Designing a minibinder against a Sphingomonadaceae Mth938-like protein

The binder covers a surface formed by the target's N-terminal stretch, a nonpolar patch beside it, an arginine-rich helix and the C-terminal tail. The target is an Mth938-like domain-containing protein from Sphingomonadaceae, and the binder has 77 residues. All structures and binding outcomes here are computational predictions, and none comes from an assay.

Target sequence: MKDDVFPDGLLLSPVRALAWADAPGVDALTVAALGDLFATESRPEFLLLGTGAGLRQPPRAFVRAVEALGIGVEAMDSRAAARAWGVLRAEDRQIVAALLPL

Starting binder: SDKDGLYFVKIGKDKNGNEWIAILDVKDGEATAYIHELNPDKPKSKTITIDIDYDDLSDDPIEFAKELADKVLEKLN

This is the structural model for those sequences.
Amino acid sequence: MKDDVFPDGLLLSPVRALAWADAPGVDALTVAALGDLFATESRPEFLLLGTGAGLRQPPRAFVRAVEALGIGVEAMDSRAAARAWGVLRAEDRQIVAALLPL
Amino acid sequence: SDKDGLYFVKIGKDKNGNEWIAILDVKDGEATAYIHELNPDKPKSKTITIDIDYDDLSDDPIEFAKELADKVLEKLN
């Protein structure tokens, strides 16, 4: 329990919560920065991306790379993403999230 | 408060053995905890609100988040 705080960011799947170690800024996002986040039992519908205190658009190359895996990208500020995750998971939507802190 | 912000913390296992992740939105003397069960089958999510006395909690942000997580777990159980 004592090592359960994630000050640099959070990676979420339906079954895992992981520290986003060395999380890049939004402008430097790559698929590799997400580690094995997309290795879920079934393919996620989309990545819910929390971009920090305000909305910052991820690079086009990043979005295209994720979409090439058959996975959508929904970017929003991290407070909005935190609320959206709960609503979507309560509907049993199969999604993953990458959340930057504020 | 300079302790306002967004915190990501596991809140441990509830009384039934279920593990939860909390996203804590701290603002204006209140923590709104969006908590999510880490379970592929019938996942539960809840929103829990906790009133905060900043003077009773740590100045260290890691310990601050852990203290809030303990309060959230108490309300969950």
């Amino acid at each position: 329990m004592k090592d359960d705080v994630f000050p640099d960011g959070l990676l979420l799947s339906p079954v895992r919560a992981l520290a986003w170690a060395d999380a890049p800024g939004v402008d430097a996002l790559t698929v590799a920065a997400l580690g094995d986040l997309f290795a879920t039992e079934s393919r996620p519908e989309f990545l819910l991306l929390g971009t920090g205190a305000g909305l910052r658009q991820p690079p086009r190359a990043f979005v295209r790379a994720v979409e090439a895996l058959g996975i959508g990208v929904e970017a929003m500020d991290s407070r909005a993403a935190a609320r959206a995750w709960g609503v979507l998971r309560a509907e049993d939507r199969q999604i993953v999230a990458a959340l930057l802190p504020l | 408060s300079d302790k306002d912000g967004l915190y990501f913390v596991k809140i441990g296992k509830d009384k039934n053995g279920n593990e939860w992740i909390a996203i804590l939105d701290v603002k204006d003397g209140e923590a709104t905890a969006y908590i999510h069960e880490l379970n592929p089958d019938k996942p539960k999510s809840k929103t829990i609100t906790i009133d905060i006395d900043y003077d009773d909690l740590s100045d260290d942000p890691i310990e601050f988040a852990k203290e809030l997580a303990d309060k959230v777990l108490e309300k969950l159980n």

Mutations always refer to the binder. Each variant is built from and compared with the working design, initially the starting binder, and its mutations are carried forward only if it is predicted to do better.

1. What do Ile21→Met and His36→Arg do together? Result: The pair is predicted to be neutral and is not kept. Met21 retains contact with target Phe6, Leu10 and Ala17 but loses Leu12. Arg36 trades packing against target Trp85 for hydrogen bonds to the backbone of target Ser13 and Pro14, so gains and losses may cancel.

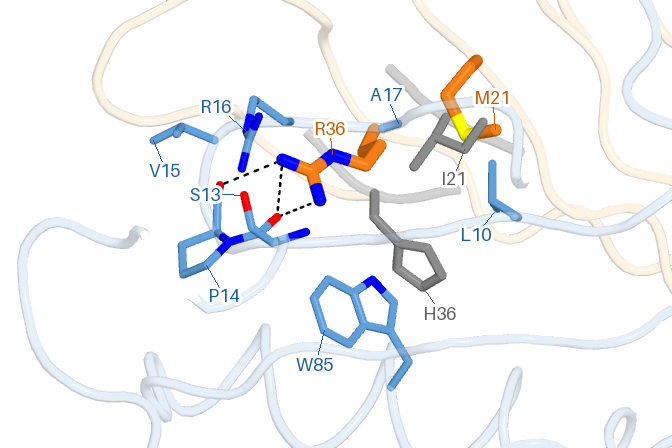
Ile21→Met and His36→Arg, with old side chains in gray, new ones in orange, and target residues including Leu10, Pro14 and Trp85 in blue. Only one of the repeated predictions is pictured each time, with dashes for its possible hydrogen bonds; some don't hold up in repeat predictions, and the text doesn't count them.

2. How does the binder fare with Phe8→Leu and Val9→Ala? Result: These mutations are predicted to diminish binding sharply. Leu8 keeps the backbone hydrogen bond to target Phe6, but loses the ring's contacts with target Gly9, Leu99, Leu100 and Pro101. Ala9 still meets target Val5, which suggests, without proving, that the missing ring matters more.

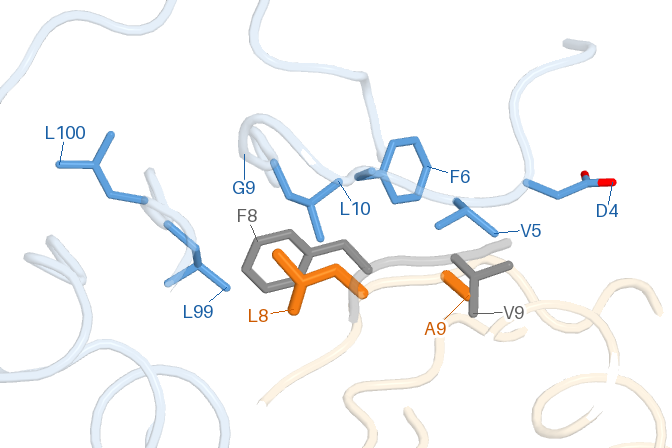
Phe8→Leu and Val9→Ala with target Val5, Phe6, Leu10 and Leu99.

3. What follows from Ile23→Pro and Tyr34→Ser? Result: The variant is predicted to be strongly deleterious. Pro23 holds target Ala82 but lets go of Leu10, and Ser34 loses the tyrosine's contact with target Arg83. Proline lacks a backbone NH, so it may also disturb the binder's second strand.

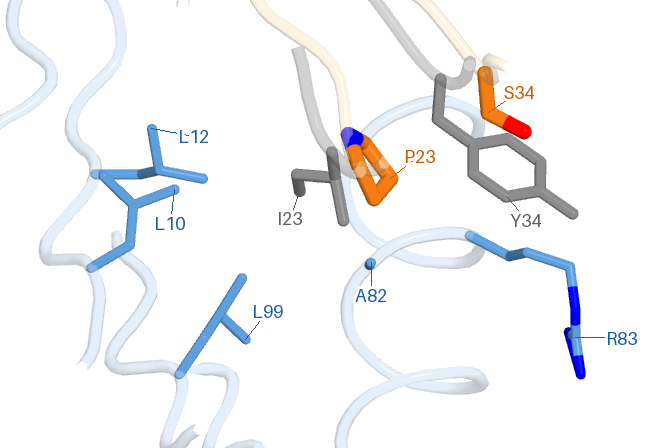
Ile23→Pro and Tyr34→Ser with target Leu10, Ala82 and Arg83.

4. What is the effect of Gly5→Asp and Leu6→Arg? Result: They are predicted to destabilize the complex. Asp5 finds no lasting partner. Leu6 lies against target Ser78 and Leu102, whereas Arg6 sits beside target Arg79, where the two positive charges probably repel.

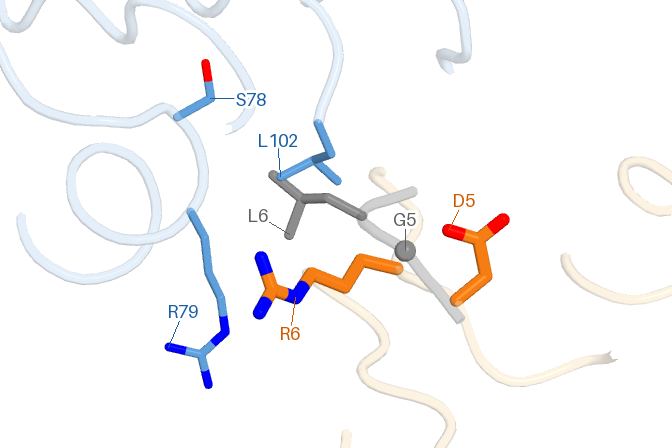
Gly5→Asp and Leu6→Arg with target Ser78, Arg79 and Leu102.

5. What happens with Leu6→Met and Lys42→Ser? Result: The pair is predicted to boost binding, and both mutations enter the working design. Met6 keeps the leucine's contacts and adds target Arg79 and Pro101, while loop residue Ser42 only grazes target Asp92. A longer, flexible, uncharged side chain may fit better between the target's helix and tail, though neither mutation is tested alone.

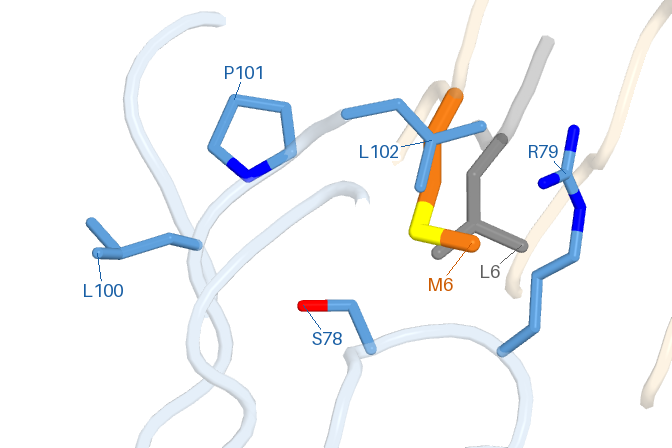
Leu6→Met with target Ser78, Arg79, Pro101 and Leu102.

6. How do Phe8→Tyr, Ile21→Val and Ile62→Met affect the complex? Result: Together they are predicted to be deleterious. Tyr8 gains a hydrogen bond to the backbone of target Leu100 but loses Pro101. The shorter Val21 no longer reaches target Leu10, and Met62 keeps the same partners, target Val5 and Pro7. The new bond apparently does not repay the lost packing.

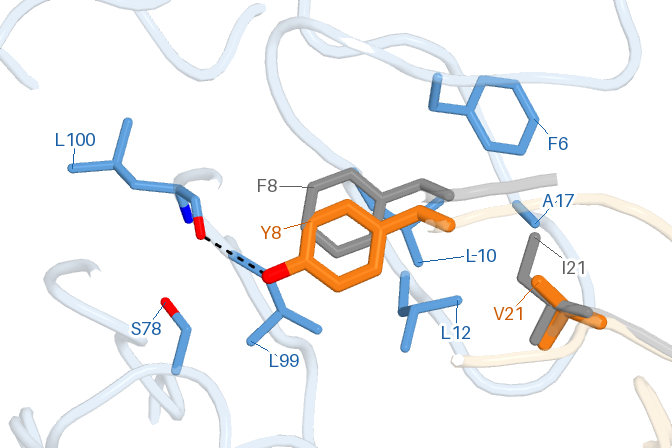
Phe8→Tyr and Ile21→Val with target Phe6, Leu10, Leu12 and Leu100.

7. What comes of Phe8→Ile, Gly12→Gln and Lys66→Ile? Result: A large loss of binding is predicted. Like leucine, Ile8 reaches only target Phe6 and Leu10, again suggesting that a branched aliphatic side chain cannot replace the ring. Gln12 merely brushes target Met1, and Ile66 preserves the contact with target Val5.

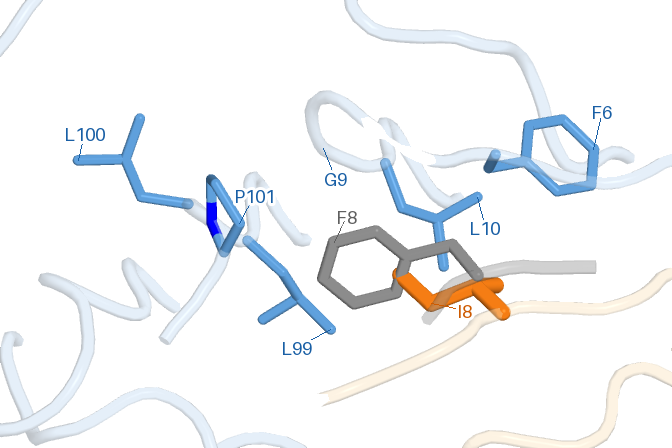
Phe8→Ile with target Phe6, Leu10, Leu99 and Pro101.

8. What do Gly12→Pro, Pro43→Asn and Ser45→Thr do? Result: They are predicted to stabilize the complex, and all three join the working design. Where Pro43 simply rests on target Arg89, Asn43 hydrogen-bonds to the backbone of target Arg89 and Ala90 and also contacts Asp92. Thr45 turns a faint contact with target Gly86 into packing and a hydrogen bond to its backbone. These small polar groups seem to suit the end of the target helix. Pro12 has no stable target contact, but could contribute by stiffening its loop.

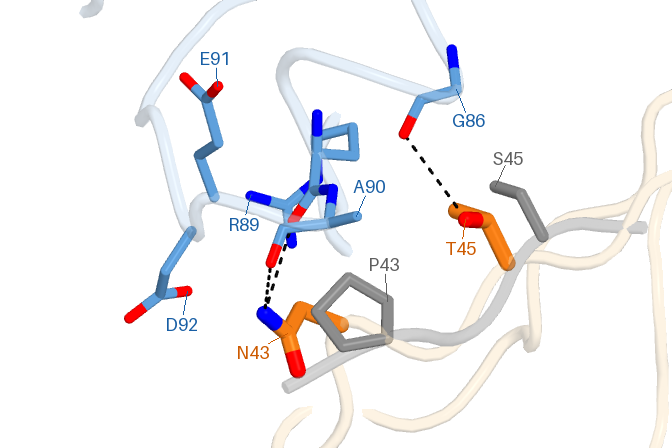
Pro43→Asn and Ser45→Thr with target Gly86, Arg89, Ala90 and Asp92.

9. How does the design respond to Ile21→Leu and Asn39→Asp? Result: The variant is predicted to be strongly deleterious. Leu21 loses target Phe6, Asp39 stays at the fringe near target Pro14 and Val15, and binder Asn43 loses its hold on target Arg89. Altered branching or the new loop charge could be responsible, and this variant cannot separate them.

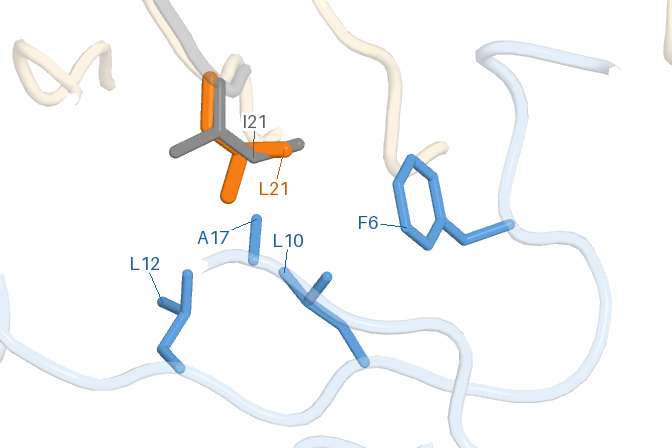
Ile21→Leu with target Phe6, Leu10, Leu12 and Ala17.

10. What is the outcome of Met6→Leu, Phe8→Tyr and His36→Phe? Result: The combination is predicted to diminish binding. Leu6 matches the methionine's current contacts, and Tyr8 again exchanges target Pro101 for a hydrogen bond. In the working design, His36 touches target Pro14, Trp85 and Arg89 and hydrogen-bonds to that arginine. Phe36, with no polar ring atoms, keeps only Trp85. Binder Ile21 also loses most of its packing, which may add to the cost.

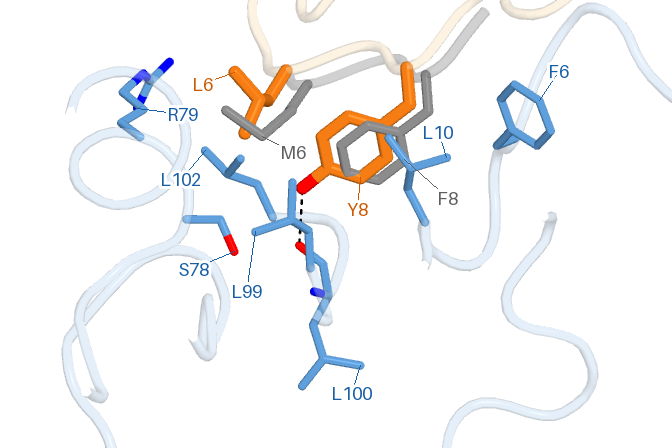
Phe8→Tyr and Met6→Leu with target Phe6, Arg79, Leu100 and Leu102.

11. What happens with Glu37→Lys and Ala65→Glu? Result: They are predicted to destabilize the complex severely. Their own contacts do not explain this, since position 37 still skims target Pro14 and position 65 still meets target Val5. A carboxylate against that nonpolar valine may be costly, and binder Lys10 and Asn43 both lose some contacts.

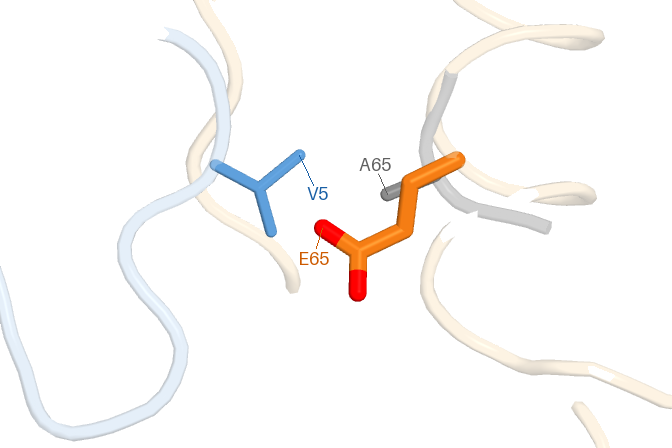
Ala65→Glu with target Val5.

12. How do His36→Phe, Glu37→Lys and Asn43→Val fare? Result: This set is predicted to be deleterious. Phe36 lies against target Leu12 and Trp85, Val43 lies against target Arg89, and Lys37 has no consistent partner. Neither nonpolar side chain can make its predecessor's hydrogen bonds to the target helix, a plausible cause. As in the earlier Phe36 variant, binder Ile21 also loses packing.

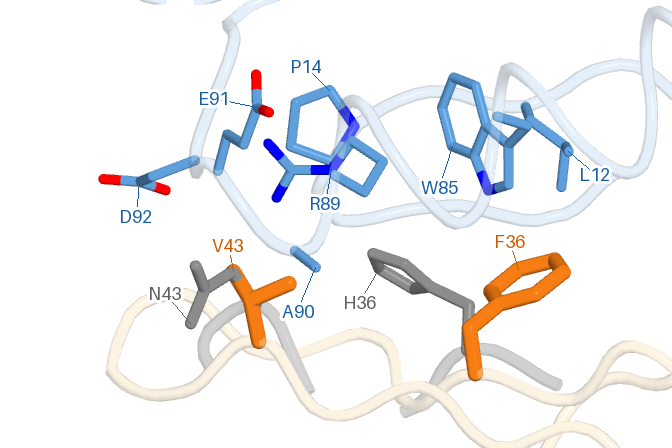
Asn43→Val and His36→Phe with target Leu12, Trp85, Arg89 and Ala90.

13. What follows from Glu37→Lys and Leu38→Asp? Result: Predicted binding falls steeply. Leu38 covers target Arg16 and Ala17, whereas Asp38 hardly reaches Ala17 and forms no salt bridge with the arginine. This spot seems to favor nonpolar bulk over opposite charge. Lys37 does not engage the target, but every variant containing it fares worse, so it may share the blame.

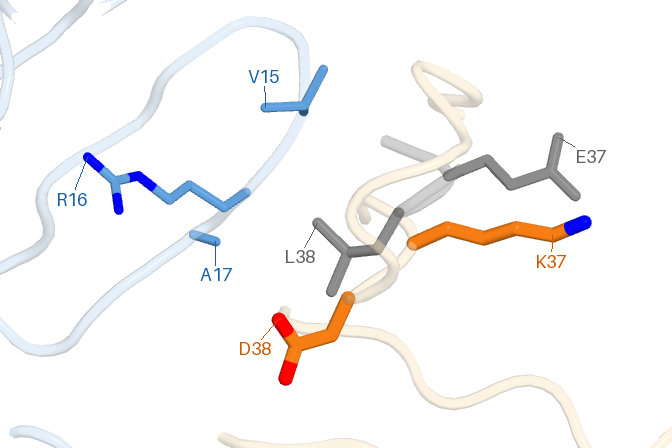
Leu38→Asp and Glu37→Lys with target Val15, Arg16 and Ala17.

14. What is the effect of Leu38→Val and Asn43→Arg? Result: The pair is predicted to be highly deleterious. Val38 loses target Arg16 and only grazes Val15 and Ala17, suggesting that length matters here too. Arg43 forms a salt bridge with target Asp92 but gives up the asparagine's hydrogen bonds to the target backbone. The charge pair appears insufficient to offset these losses.

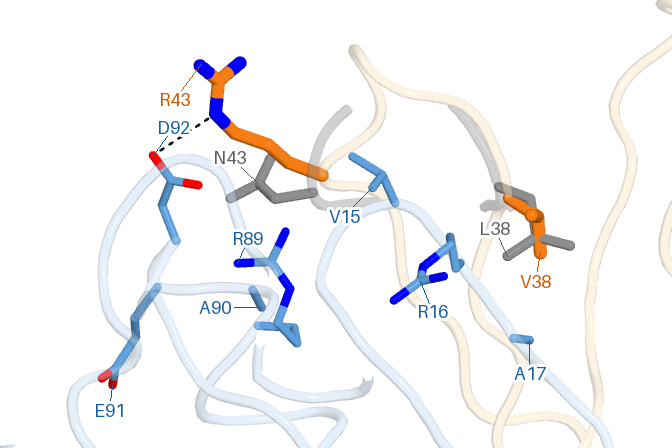
Asn43→Arg and Leu38→Val with target Arg16, Ala17, Arg89 and Asp92.

15. What do Ile21→Val and Asp25→Ala do together? Result: They are predicted to diminish binding greatly. Val21 loses target Phe6 and Leu12, and Ala25 cannot form the aspartate's salt bridge with target Arg79. The binder's second strand thus gives up both nonpolar packing and charge pairing, and either loss may matter.

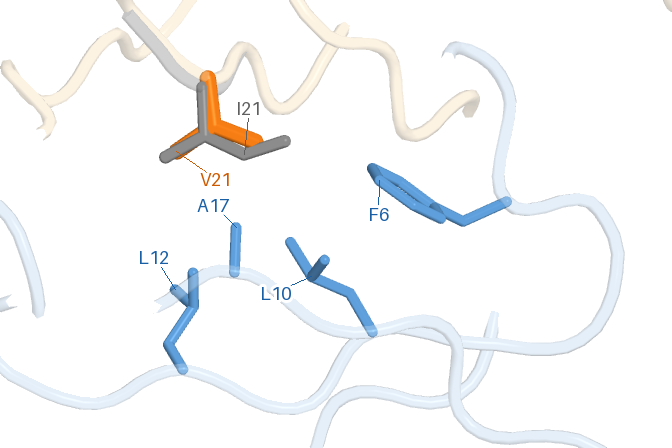
Ile21→Val with target Phe6, Leu10, Leu12 and Ala17.

16. How does the complex respond to Lys10→Ser, Tyr34→Asp and Lys66→Asn? Result: Strong destabilization is predicted. Ser10 adds a hydrogen bond to the backbone of target Asp4 but loses the lysine's packing against Asp4 and Phe6. Asp34 exchanges ring contacts with target Ala82 and Arg83 for a salt bridge to Arg83, and Asn66 scarcely reaches target Val5. The new polar bonds seem a poor trade for the surface that larger side chains cover.

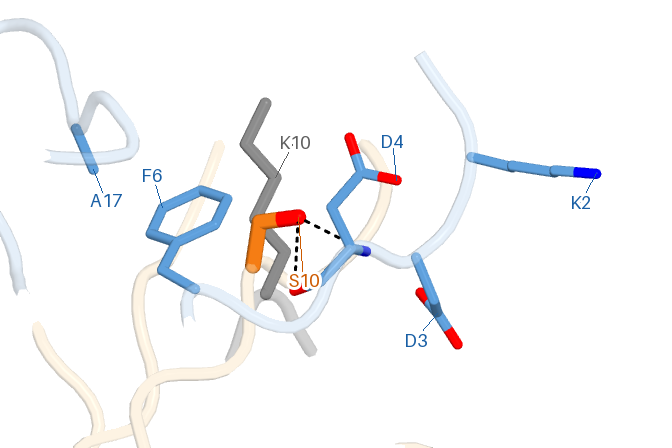
Lys10→Ser with target Asp4, Phe6 and Ala17.

17. What comes of Lys10→Glu, Tyr34→Phe and Asn39→Ser? Result: The variant is predicted to be deleterious. Glu10 keeps the lysine's contacts and adds a salt bridge with target Lys2, Phe34 packs as the tyrosine does, and Ser39 remains peripheral. Binder Asn43 loses target Asp92, but the contacts offer little explanation. Repulsion between Glu10 and target Asp3 or Asp4 is one possibility.

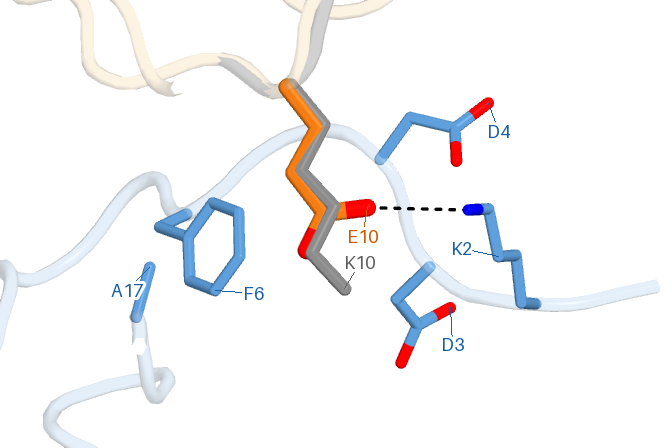
Lys10→Glu with target Lys2, Asp3, Asp4 and Phe6.

The best design overall is variant 8, which carries Leu6→Met, Gly12→Pro, Lys42→Ser, Pro43→Asn and Ser45→Thr. It is predicted to bind better than the starting binder, and its interface is modelled with confidence.

Final binder: SDKDGMYFVKIPKDKNGNEWIAILDVKDGEATAYIHELNPDSNKTKTITIDIDYDDLSDDPIEFAKELADKVLEKLN

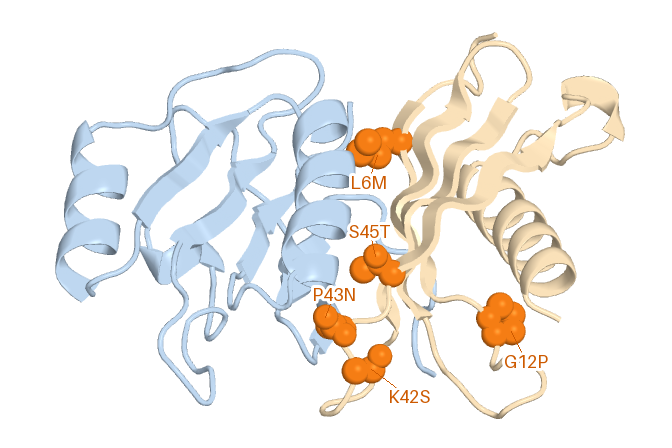
The whole final complex, with the target in pale blue, the binder in pale orange and the side chains that differ from the start as orange spheres.

Against this target, the predictions favor a binder whose first strand pairs with the backbone of target Asp4 and Phe6, next to a closely fitted nonpolar core. Binder Phe8 spans the target's N-terminal and C-terminal segments, and Ile21, Ile23 and Leu38 extend the packing. Binder Val9, Ile62, Ala65 and Lys66 surround target Val5, while Lys10 lies along target Asp4 and Phe6.

Along the target helix, the favored binder has uncharged Met6 and acidic Asp25 at target Arg79, with a ring at position 34 against target Ala82 and Arg83. Binder His36, Asn43 and Thr45 supply hydrogen bonds near the end of that helix, the latter two to its backbone.

The predictions disfavor replacing binder Phe8, even with tyrosine, shortening positions 21 or 38, and putting proline in the second strand. They also disfavor a positive charge beside target Arg79, a negative one against target Val5, and nonpolar replacements for binder His36 or Asn43. Because the mutations come in groups, each of these preferences is an inference. The recurring pattern is that a new salt bridge or hydrogen bond does not improve predicted binding when the same variant gives up substantial packing.